Client: The target is a NIPSNAP family containing protein from Pseudomonadota.

Target sequence: MIYELRTYRAVPGRLPDVTARLRERILPIWARLGIRQSGFWTTLIGESDAHLIFMLAWDSLAEREVKWQAFLDDPEWHQVRIDTESNGPIIANITNELLVPTDFSALK

Starting minibinder: SGELLEELRIPLDEEEEYFLEVYVYDAEEFDFDGEPLVLVEFQVVNKKGMVLVENNKEISESEADAFIESLVEQGKRLAEYIKQ

This is the structural model for those sequences.
Amino acid sequence: MIYELRTYRAVPGRLPDVTARLRERILPIWARLGIRQSGFWTTLIGESDAHLIFMLAWDSLAEREVKWQAFLDDPEWHQVRIDTESNGPIIANITNELLVPTDFSALK
Amino acid sequence: SGELLEELRIPLDEEEEYFLEVYVYDAEEFDFDGEPLVLVEFQVVNKKGMVLVENNKEISESEADAFIESLVEQGKRLAEYIKQ
């Protein structure tokens, strides 16, 4: 099992738009494509209140390559991006890490 | 961040199916010792342009070459892992 930690850094003032797009428009697409998530978080106390942090779960990097490409090419996703970014981008920066769980991790 | 100082595209495997792309920018800042800082933005991509990993790190200019070399070695291990 491979996990992917993603950090979306929202454009100032746009975090509610990022979370709304994910919850309302993107999660149904990921469910249709079989892209699994393990949790979503915003910051209670920390470096920034403009971050959405989440984990995706992959059986393999081969699964990720197929399914993430299918998402990037998905016509509904393309329309969602047009709809939600009509007044400019809402995400300023994205980073990720590909992680392998330790044998003592609760998520394996 | 400031001016783009360096741009690299480095194959990570013999079949050239994966690449490390690196962009080094002047951070317009200095560390505690007065050394110039750079922002190293990097991606591991496949040959179709899909991003596997994207991240960045602000470090001293004098340490950038060693950091980039470590990214190449990590990227080669990732490419080898995918092909198993």
């Amino acid at each position: 099992m491979i996990y992917e930690l993603r950090t979306y850094r929202a454009v100032p003032g746009r975090l509610p738009d990022v979370t709304a797009r994910l919850r309302e428009r993107i999660l149904p697409i990921w469910a249709r494509l079989g892209i699994r998530q393990s949790g979503f978080w915003t910051t209670l106390i920390g470096e920034s209140d403009a971050h959405l942090i989440f984990m995706l779960a992959w059986d393999s990097l081969a699964e990720r390559e197929v399914k993430w490409q299918a998402f990037l090419d998905d016509p509904e996703w393309h329309q969602v991006r047009i709809d939600t970014e009509s007044n400019g981008p809402i995400i300023a920066n994205i980073t990720n890490e590909l992680l392998v769980p330790t044998d003592f991790s609760a998520l394996k | 961040s400031g001016e783009l100082l360096e741009e690299l595209r480095i194959p990570l495997d013999e079949e050239e199916e994966y690449f490390l792309e690196v962009y080094v920018y002047d951070a317009e800042e200095f560390d505690f010792d007065g050394e110039p800082l750079v922002l190293v933005e990097f991606q591991v991509v496949n040959k179709k342009g899909m991003v596997l990993v994207e991240n960045n790190k602000e470090i001293s200019e004098s340490e950038a070459d060693a950091f980039i070399e470590s990214l190449v070695e990590q990227g080669k291990r990732l490419a080898e892992y995918i092909k198993q």

Consultant: All the structures and outcomes here are computed predictions, untested by experiment.

Client: The first trial edits the binder with Asn56Phe and Tyr81Met. Is that neutral for binding?

Consultant: No, it's predicted to be beneficial. On binder strand 4, Asn56 only grazes the target, whereas Phe56 rests against target Thr95. In the binder's helix, Met81 keeps tyrosine's contact with target Leu61 but gives up target Ile2. Binder Tyr18, Met50 and Leu78 gain packing against target Glu65, Leu72 and Leu61, respectively. More buried nonpolar surface may explain the gain, and both edits carry forward.

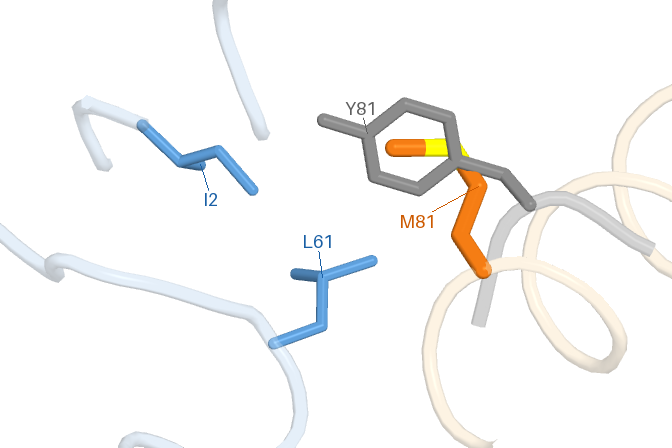
Tyr81Met near target Ile2 and Leu61, with the old side chain gray, the new one orange and target residues blue. Only one of the repeated predictions is pictured each time, with dashes for its possible hydrogen bonds; a bond that most other predictions lack is treated as absent in the text.

Client: How do Phe56Ile and Leu78Lys change affinity?

Consultant: They're predicted to lower it sharply. Ile56 only skims target Thr95, and Lys78 loses the helix contact with target Leu61, a nonpolar neighbor that probably suits a charge poorly. Binder Tyr18 also lets go of target Glu65.

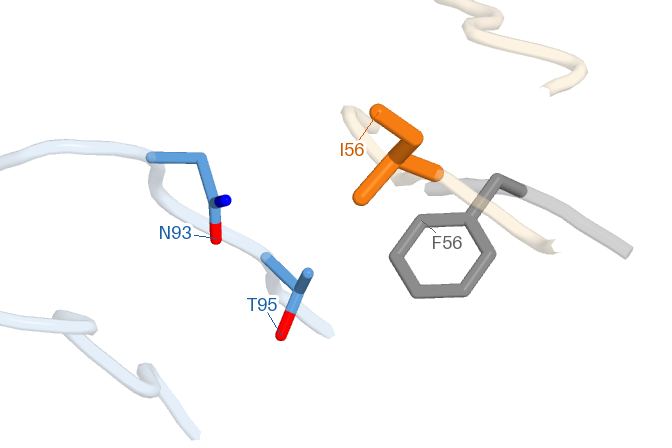
Phe56Ile beside target Asn93 and Thr95.

Client: Does the variant with Leu52Trp, Val53Ser, Glu54Phe and Met81Glu bind more tightly than the best design so far?

Consultant: No, predicted binding is much weaker. Trp52 spreads across target Leu61, Arg64, Glu65 and Leu98, but Ser53 loses valine's packing against target Leu98, and Glu81 hardly reaches target Leu61. Binder Asn55 also loses a hydrogen bond to the target's Asn96 backbone. These losses apparently outweigh the large ring's contacts.

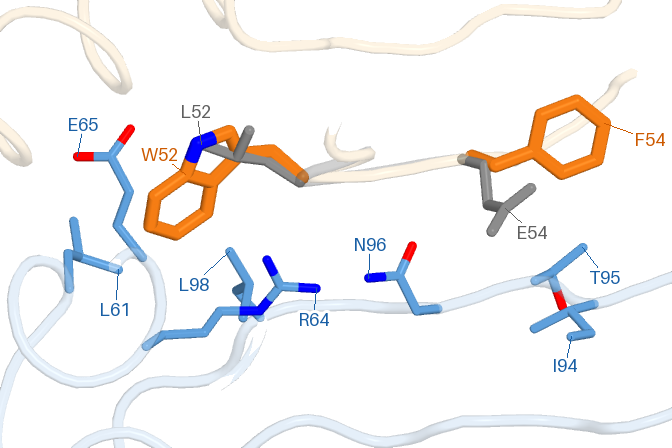
Leu52Trp and Glu54Phe with target Leu61, Glu65, Thr95 and Leu98.

Client: Are Val53Thr and Ile82Tyr neutral together?

Consultant: No, they're predicted to be very detrimental. The original side chains sit against target Leu98 and Leu61, respectively. Added polarity or bulk may be unwelcome there, but the variant can't be placed reliably, so its contacts offer no explanation.

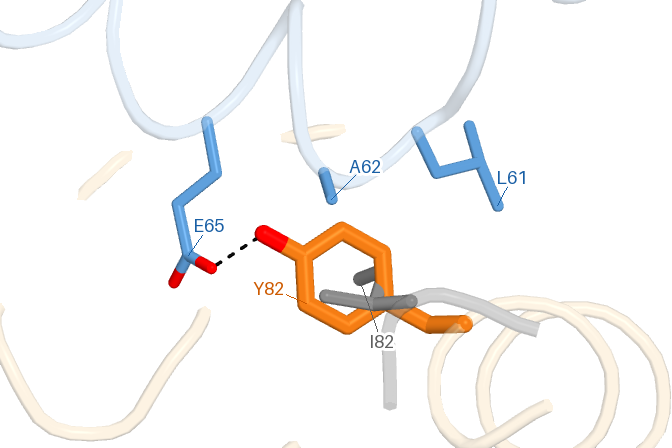
Ile82Tyr near target Leu61, Ala62 and Glu65.

Client: What do Lys48Leu and Leu52Gln do to affinity?

Consultant: They're expected to leave it about unchanged. Gln52 adds hydrogen bonds to target Arg64 and Glu65, while binder Val51 loses its backbone bond to that arginine, perhaps an even trade. Loop position 48 had little contact to lose. Neither edit is kept.

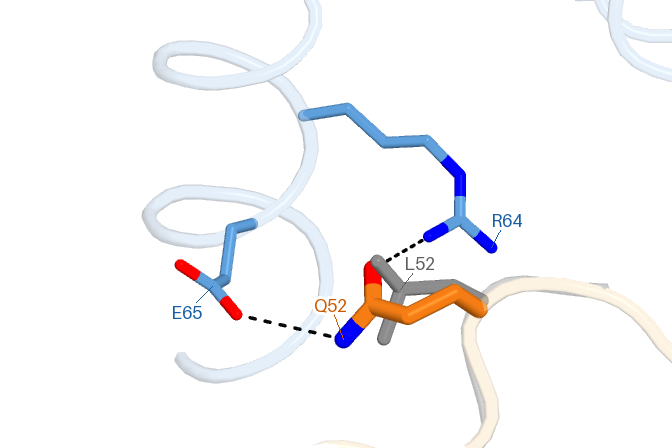
Leu52Gln beside target Arg64 and Glu65.

Client: Do Asn46Ser and Leu52Lys give tighter binding?

Consultant: No, modelled binding is weaker. Lys52 forms a salt bridge with target Glu65, but the shorter Ser46 on strand 3 loses asparagine's hydrogen bond to it. Binder Tyr18 and Met50 also lose contact with that glutamate. A charge pair seems a poor substitute for this network.

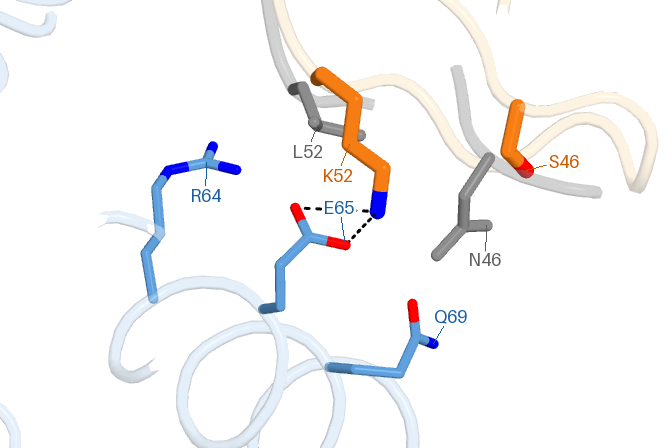
Leu52Lys and Asn46Ser with target Arg64, Glu65 and Gln69.

Client: Is the combination of Met50Phe, Val51Glu, Val53Ala and Glu54Arg neutral?

Consultant: Yes, about neutral in the predictions, and it isn't kept. Phe50 retains most of methionine's contacts, and the backbone bonds from positions 51 and 54 survive. Ala53 leaves target Leu98 and binder Tyr18 leaves target Glu65, but binder Leu78 and Met81 pick up target Leu98 and Val100, which may compensate.

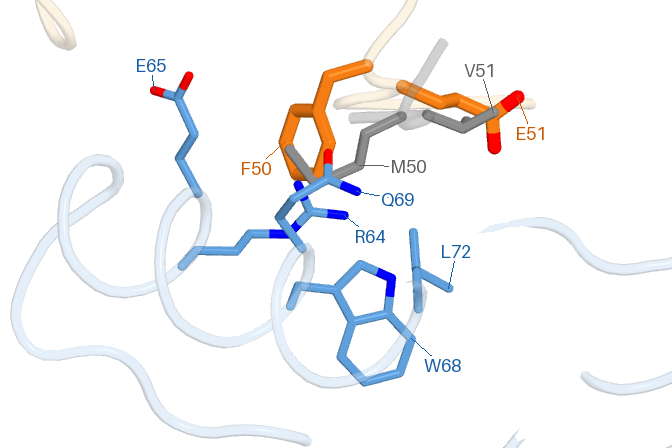
Met50Phe and Val51Glu with target Arg64, Glu65, Trp68, Gln69 and Leu72.

Client: How does affinity respond to Lys48Phe and Asn55Leu?

Consultant: It's predicted to fall steeply. Leu55 lies against target Thr95, Asn96 and Glu97, but its side chain can't reproduce asparagine's hydrogen bond to the target backbone. Phe48 finds no lasting contact. The missing bond is a plausible cause, though the edits aren't separated.

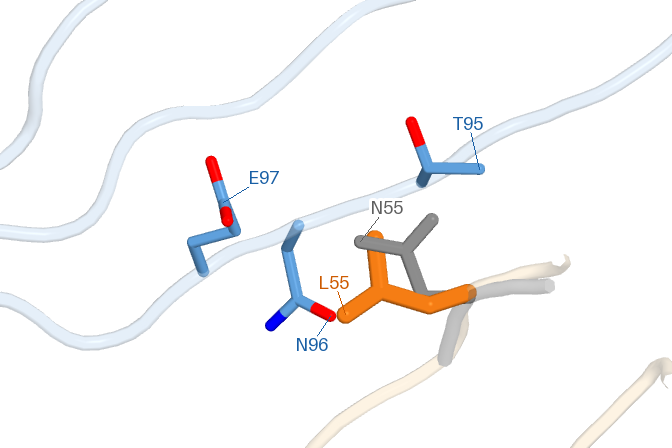
Asn55Leu beside target Thr95, Asn96 and Glu97.

Client: With Asn46Thr and Phe56Trp, does the binder hold more tightly?

Consultant: No, computed binding is weaker. Trp56 trades target Thr95 for packing against target Arg9 and a hydrogen bond to target Asn93. Meanwhile, binder positions 46 and 18 lose their hydrogen bonds to target Glu65. As with serine, this suggests that asparagine's reach matters.

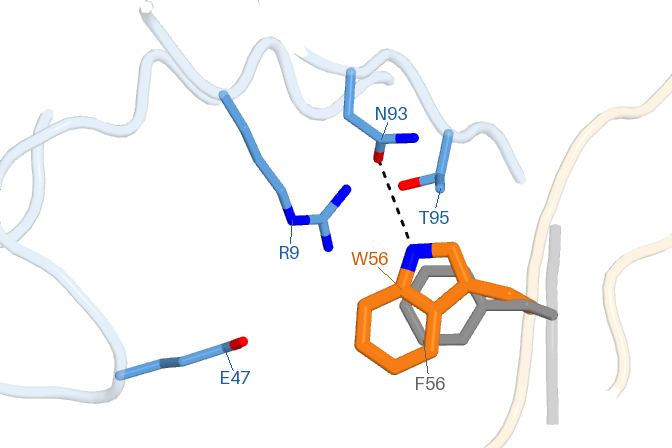
Phe56Trp among target Arg9, Glu47, Asn93 and Thr95.

Client: Are Val51Asp, Leu52Asp, Glu54Gln and Phe56Gln a neutral set?

Consultant: No, they're predicted to be detrimental. The binder shifts: Asp52 forms a salt bridge with target Arg6, and position 54 pairs its backbone with target Ile94 instead of Asn96. Binder Met50 loses most of its packing, and Gln56 leaves target Thr95. The new alignment apparently fits less well.

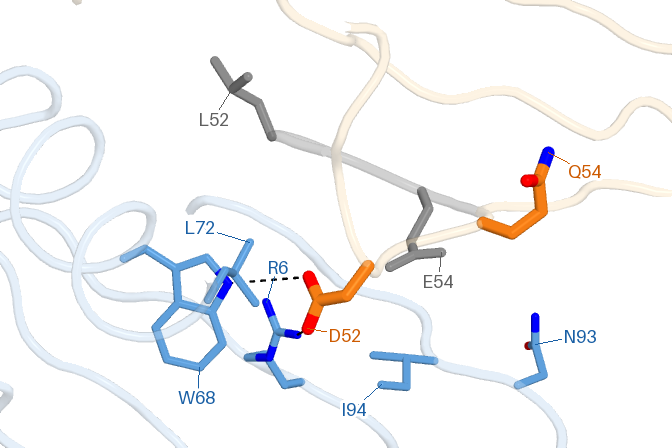
Leu52Asp and Glu54Gln with target Arg6, Trp68, Leu72, Asn93 and Ile94, the old binder overlaid on the new pose.

Client: How do Met50Asn, Val53Ser, Glu54Ile and Asn55Thr affect affinity?

Consultant: They're expected to lower it greatly. The first three give up packing against target residues including Trp68, Leu98 and Ile94, while Thr55 loses the hydrogen bond to the target's Asn96 backbone. Binder Leu78 also leaves target Leu61. No single edit can take the blame.

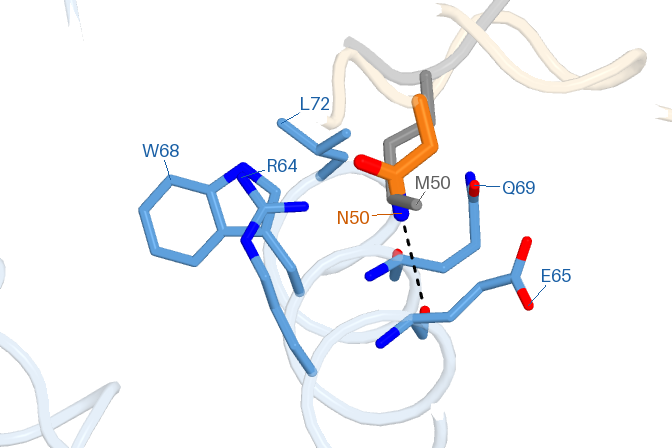
Met50Asn with target Arg64, Glu65, Trp68, Gln69 and Leu72.

Client: Does the Leu52Phe and Glu54Gln variant bind more tightly than the best design so far?

Consultant: Yes, it's predicted to bind more tightly. Phe52 adds packing against target Glu65 without displacing that residue's other partners. Gln54, whose amide can donate a hydrogen bond where glutamate can't, gains one to the target's Ile94 backbone. Either could help, and both carry forward.

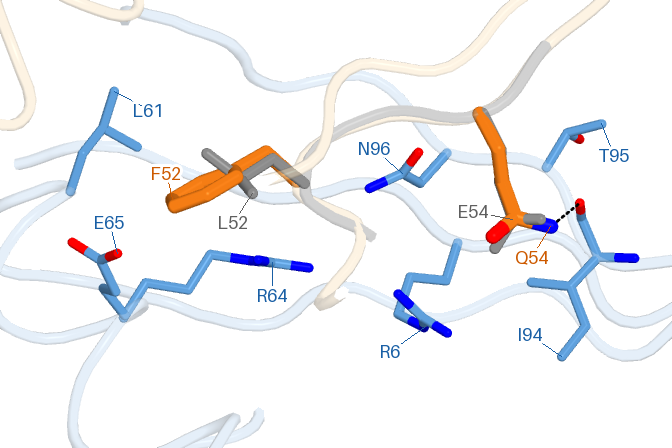
Glu54Gln and Leu52Phe with target Arg64, Glu65, Ile94 and Asn96.

Client: Is Met50Leu with Phe52Trp neutral?

Consultant: No, it's computed to be detrimental. Leu50 misses target Trp68 and Leu72, which methionine reaches. Trp52 touches more of the target helix, but binder Asn46 loses its bond to target Glu65, and binder Tyr18 its packing there. The bigger ring may crowd them.

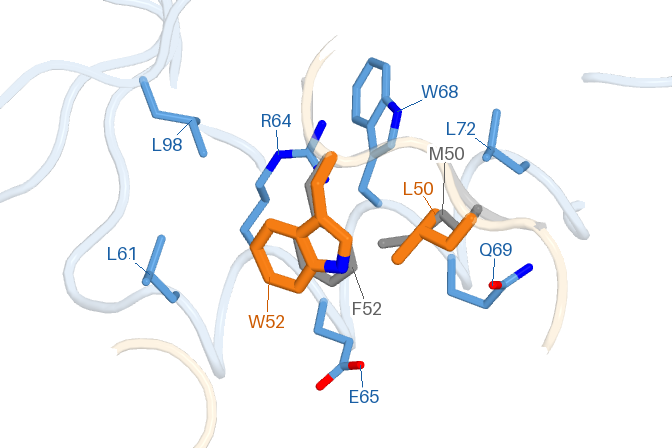
Phe52Trp and Met50Leu with target Leu61, Arg64, Glu65, Trp68 and Leu72.

Client: How do Glu28Gly and Val51Pro change affinity?

Consultant: Predicted affinity stays about the same. Loop position 28 has no lasting target contact either way, and Pro51 preserves the backbone bond to target Arg64. Binder Gln54 loses its contacts with target Ile94 at no evident cost. The best design so far stands.

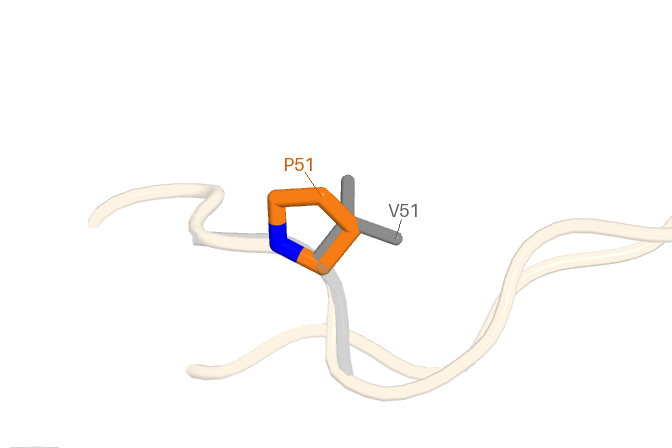
Val51Pro, with no target residue near enough to draw.

Client: Is binding tighter with Met50Arg and Gln54Tyr?

Consultant: No, it's predicted to be far weaker. Arg50 loses target Trp68 and Leu72 and brings its positive charge near target Arg64, probably causing repulsion. Tyr54 swaps target Ile94 for Thr95. Binder Tyr18 and Asn46 both lose their bonds to target Glu65.

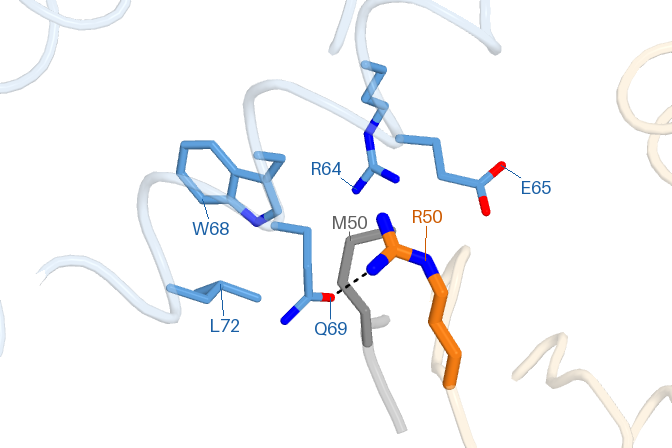
Met50Arg near target Arg64, Glu65, Trp68, Gln69 and Leu72.

Client: Are Tyr18His and Val53Asp neutral for binding?

Consultant: No, they're predicted to be strongly detrimental. They replace a strand 2 partner of target Glu65 and put a charge in strand 4 near target Asn96. Either might hurt, but no dependable bound structure emerges to show how.

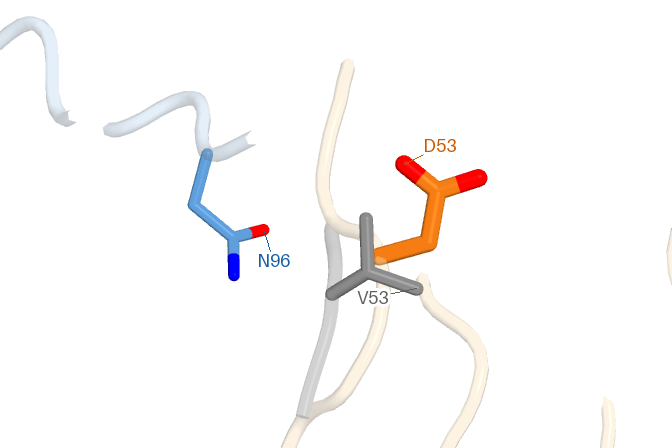
Val53Asp beside target Asn96.

Client: What happens to affinity with Met50Asn and Val51Asp?

Consultant: It's expected to stay about level, and neither is kept. Asn50 packs less than methionine but hydrogen bonds to target Arg64 and the target's Glu65 backbone, while Asp51 keeps its backbone bond. Polar contacts may offset the lost packing. This suggests the earlier drop involving Met50Asn owes more to the accompanying strand edits.

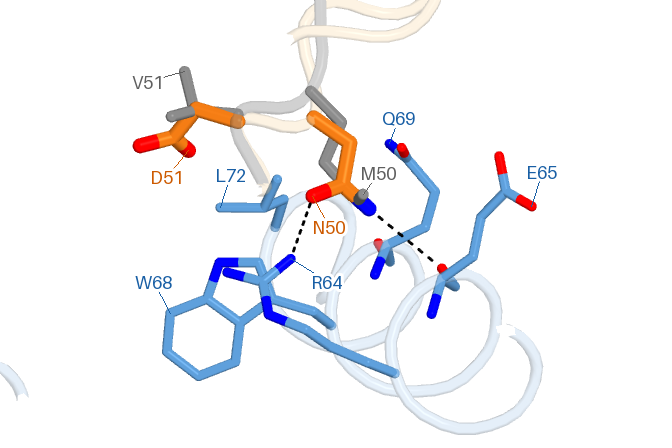
Met50Asn and Val51Asp with target Arg64, Glu65, Trp68, Gln69 and Leu72.

Client: Do Val51Met and Phe52Tyr tighten binding?

Consultant: No, modelled binding is much weaker. Met51 keeps the backbone bond to target Arg64. Tyr52 hydrogen bonds to target Glu65, while binder Tyr18 and Asn46 lose their bonds to it. The added hydroxyl may compete with those partners.

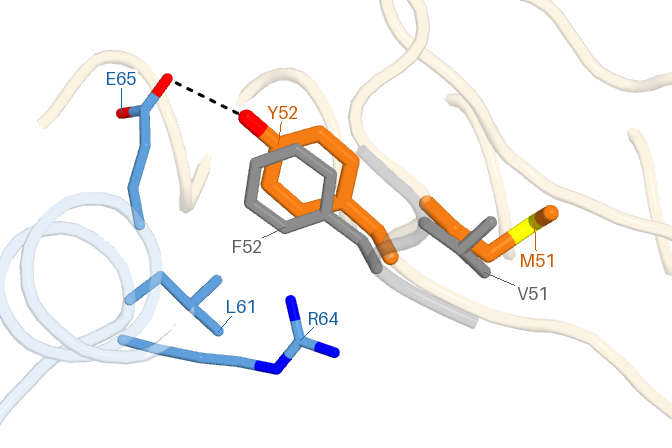
Phe52Tyr and Val51Met near target Leu61, Arg64 and Glu65.

Client: Taken together, are Lys48Arg, Val51Pro, Gln74Arg and Ile82Ala neutral?

Consultant: No, they're predicted to be beneficial, and all are kept. Where lysine only brushes target Gln69, Arg48 lies against it and forms a salt bridge with target Asp73. Pro51 retains its backbone bond, Arg74 makes no lasting contact, and Ala82 largely withdraws from target Leu61. Binder Gln54 loses target Ile94. Arg48 is the likeliest contributor, though nothing isolates it.

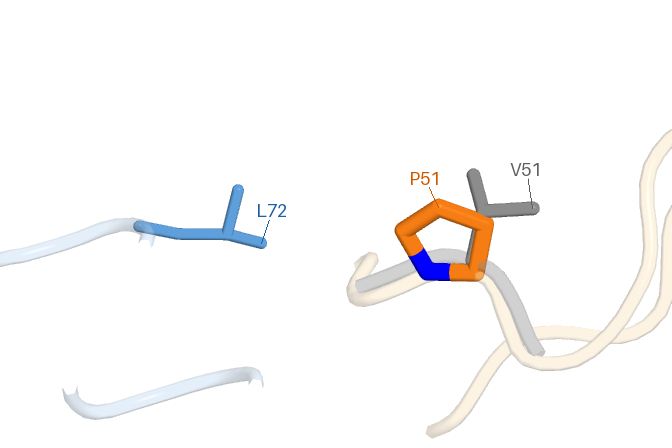
Val51Pro near target Leu72.

Client: Which design is best overall?

Consultant: That last one, with predicted binding far better than at the start. It carries Lys48Arg, Val51Pro, Leu52Phe, Glu54Gln, Asn56Phe, Gln74Arg, Tyr81Met and Ile82Ala.

Its sequence: SGELLEELRIPLDEEEEYFLEVYVYDAEEFDFDGEPLVLVEFQVVNKRGMPFVQNFKEISESEADAFIESLVERGKRLAEMAKQ

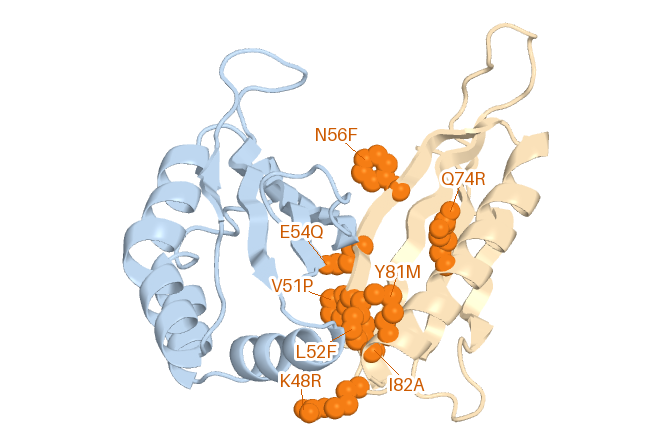
The final complex, with the target pale blue, the binder pale orange and side chains that differ from the start as orange spheres.

Client: So what does this target want from a binder?

Consultant: The edits come in groups, so each preference is an inference. The predictions favor a binder strand running along the target's, with backbone bonds from positions 52 and 54 to target Asn96. Along it, they favor Gln54, Asn55 to hydrogen bond with the target backbone, and Phe56 against target Thr95. Position 53, by target Leu98, does best small and nonpolar: every variant with serine, threonine or aspartate there fares far worse.

At the target helix, they favor binder Tyr18 and Asn46 hydrogen bonding to target Glu65, with Phe52 packed alongside. In the binder loop, they favor Arg48 by target Asp73 and flexible Met50 across target Trp68 and Leu72, although phenylalanine or asparagine can be tolerated at 50. Position 51 works through its backbone and accepts proline. Nonpolar Leu78 and Met81 on the binder cover target Leu61.

The predictions disfavor charges facing target Leu61, arginine at binder position 50, and replacing binder Asn46 or Asn55. They also disfavor side chains at 52 that win new contacts while displacing the existing partners of target Glu65.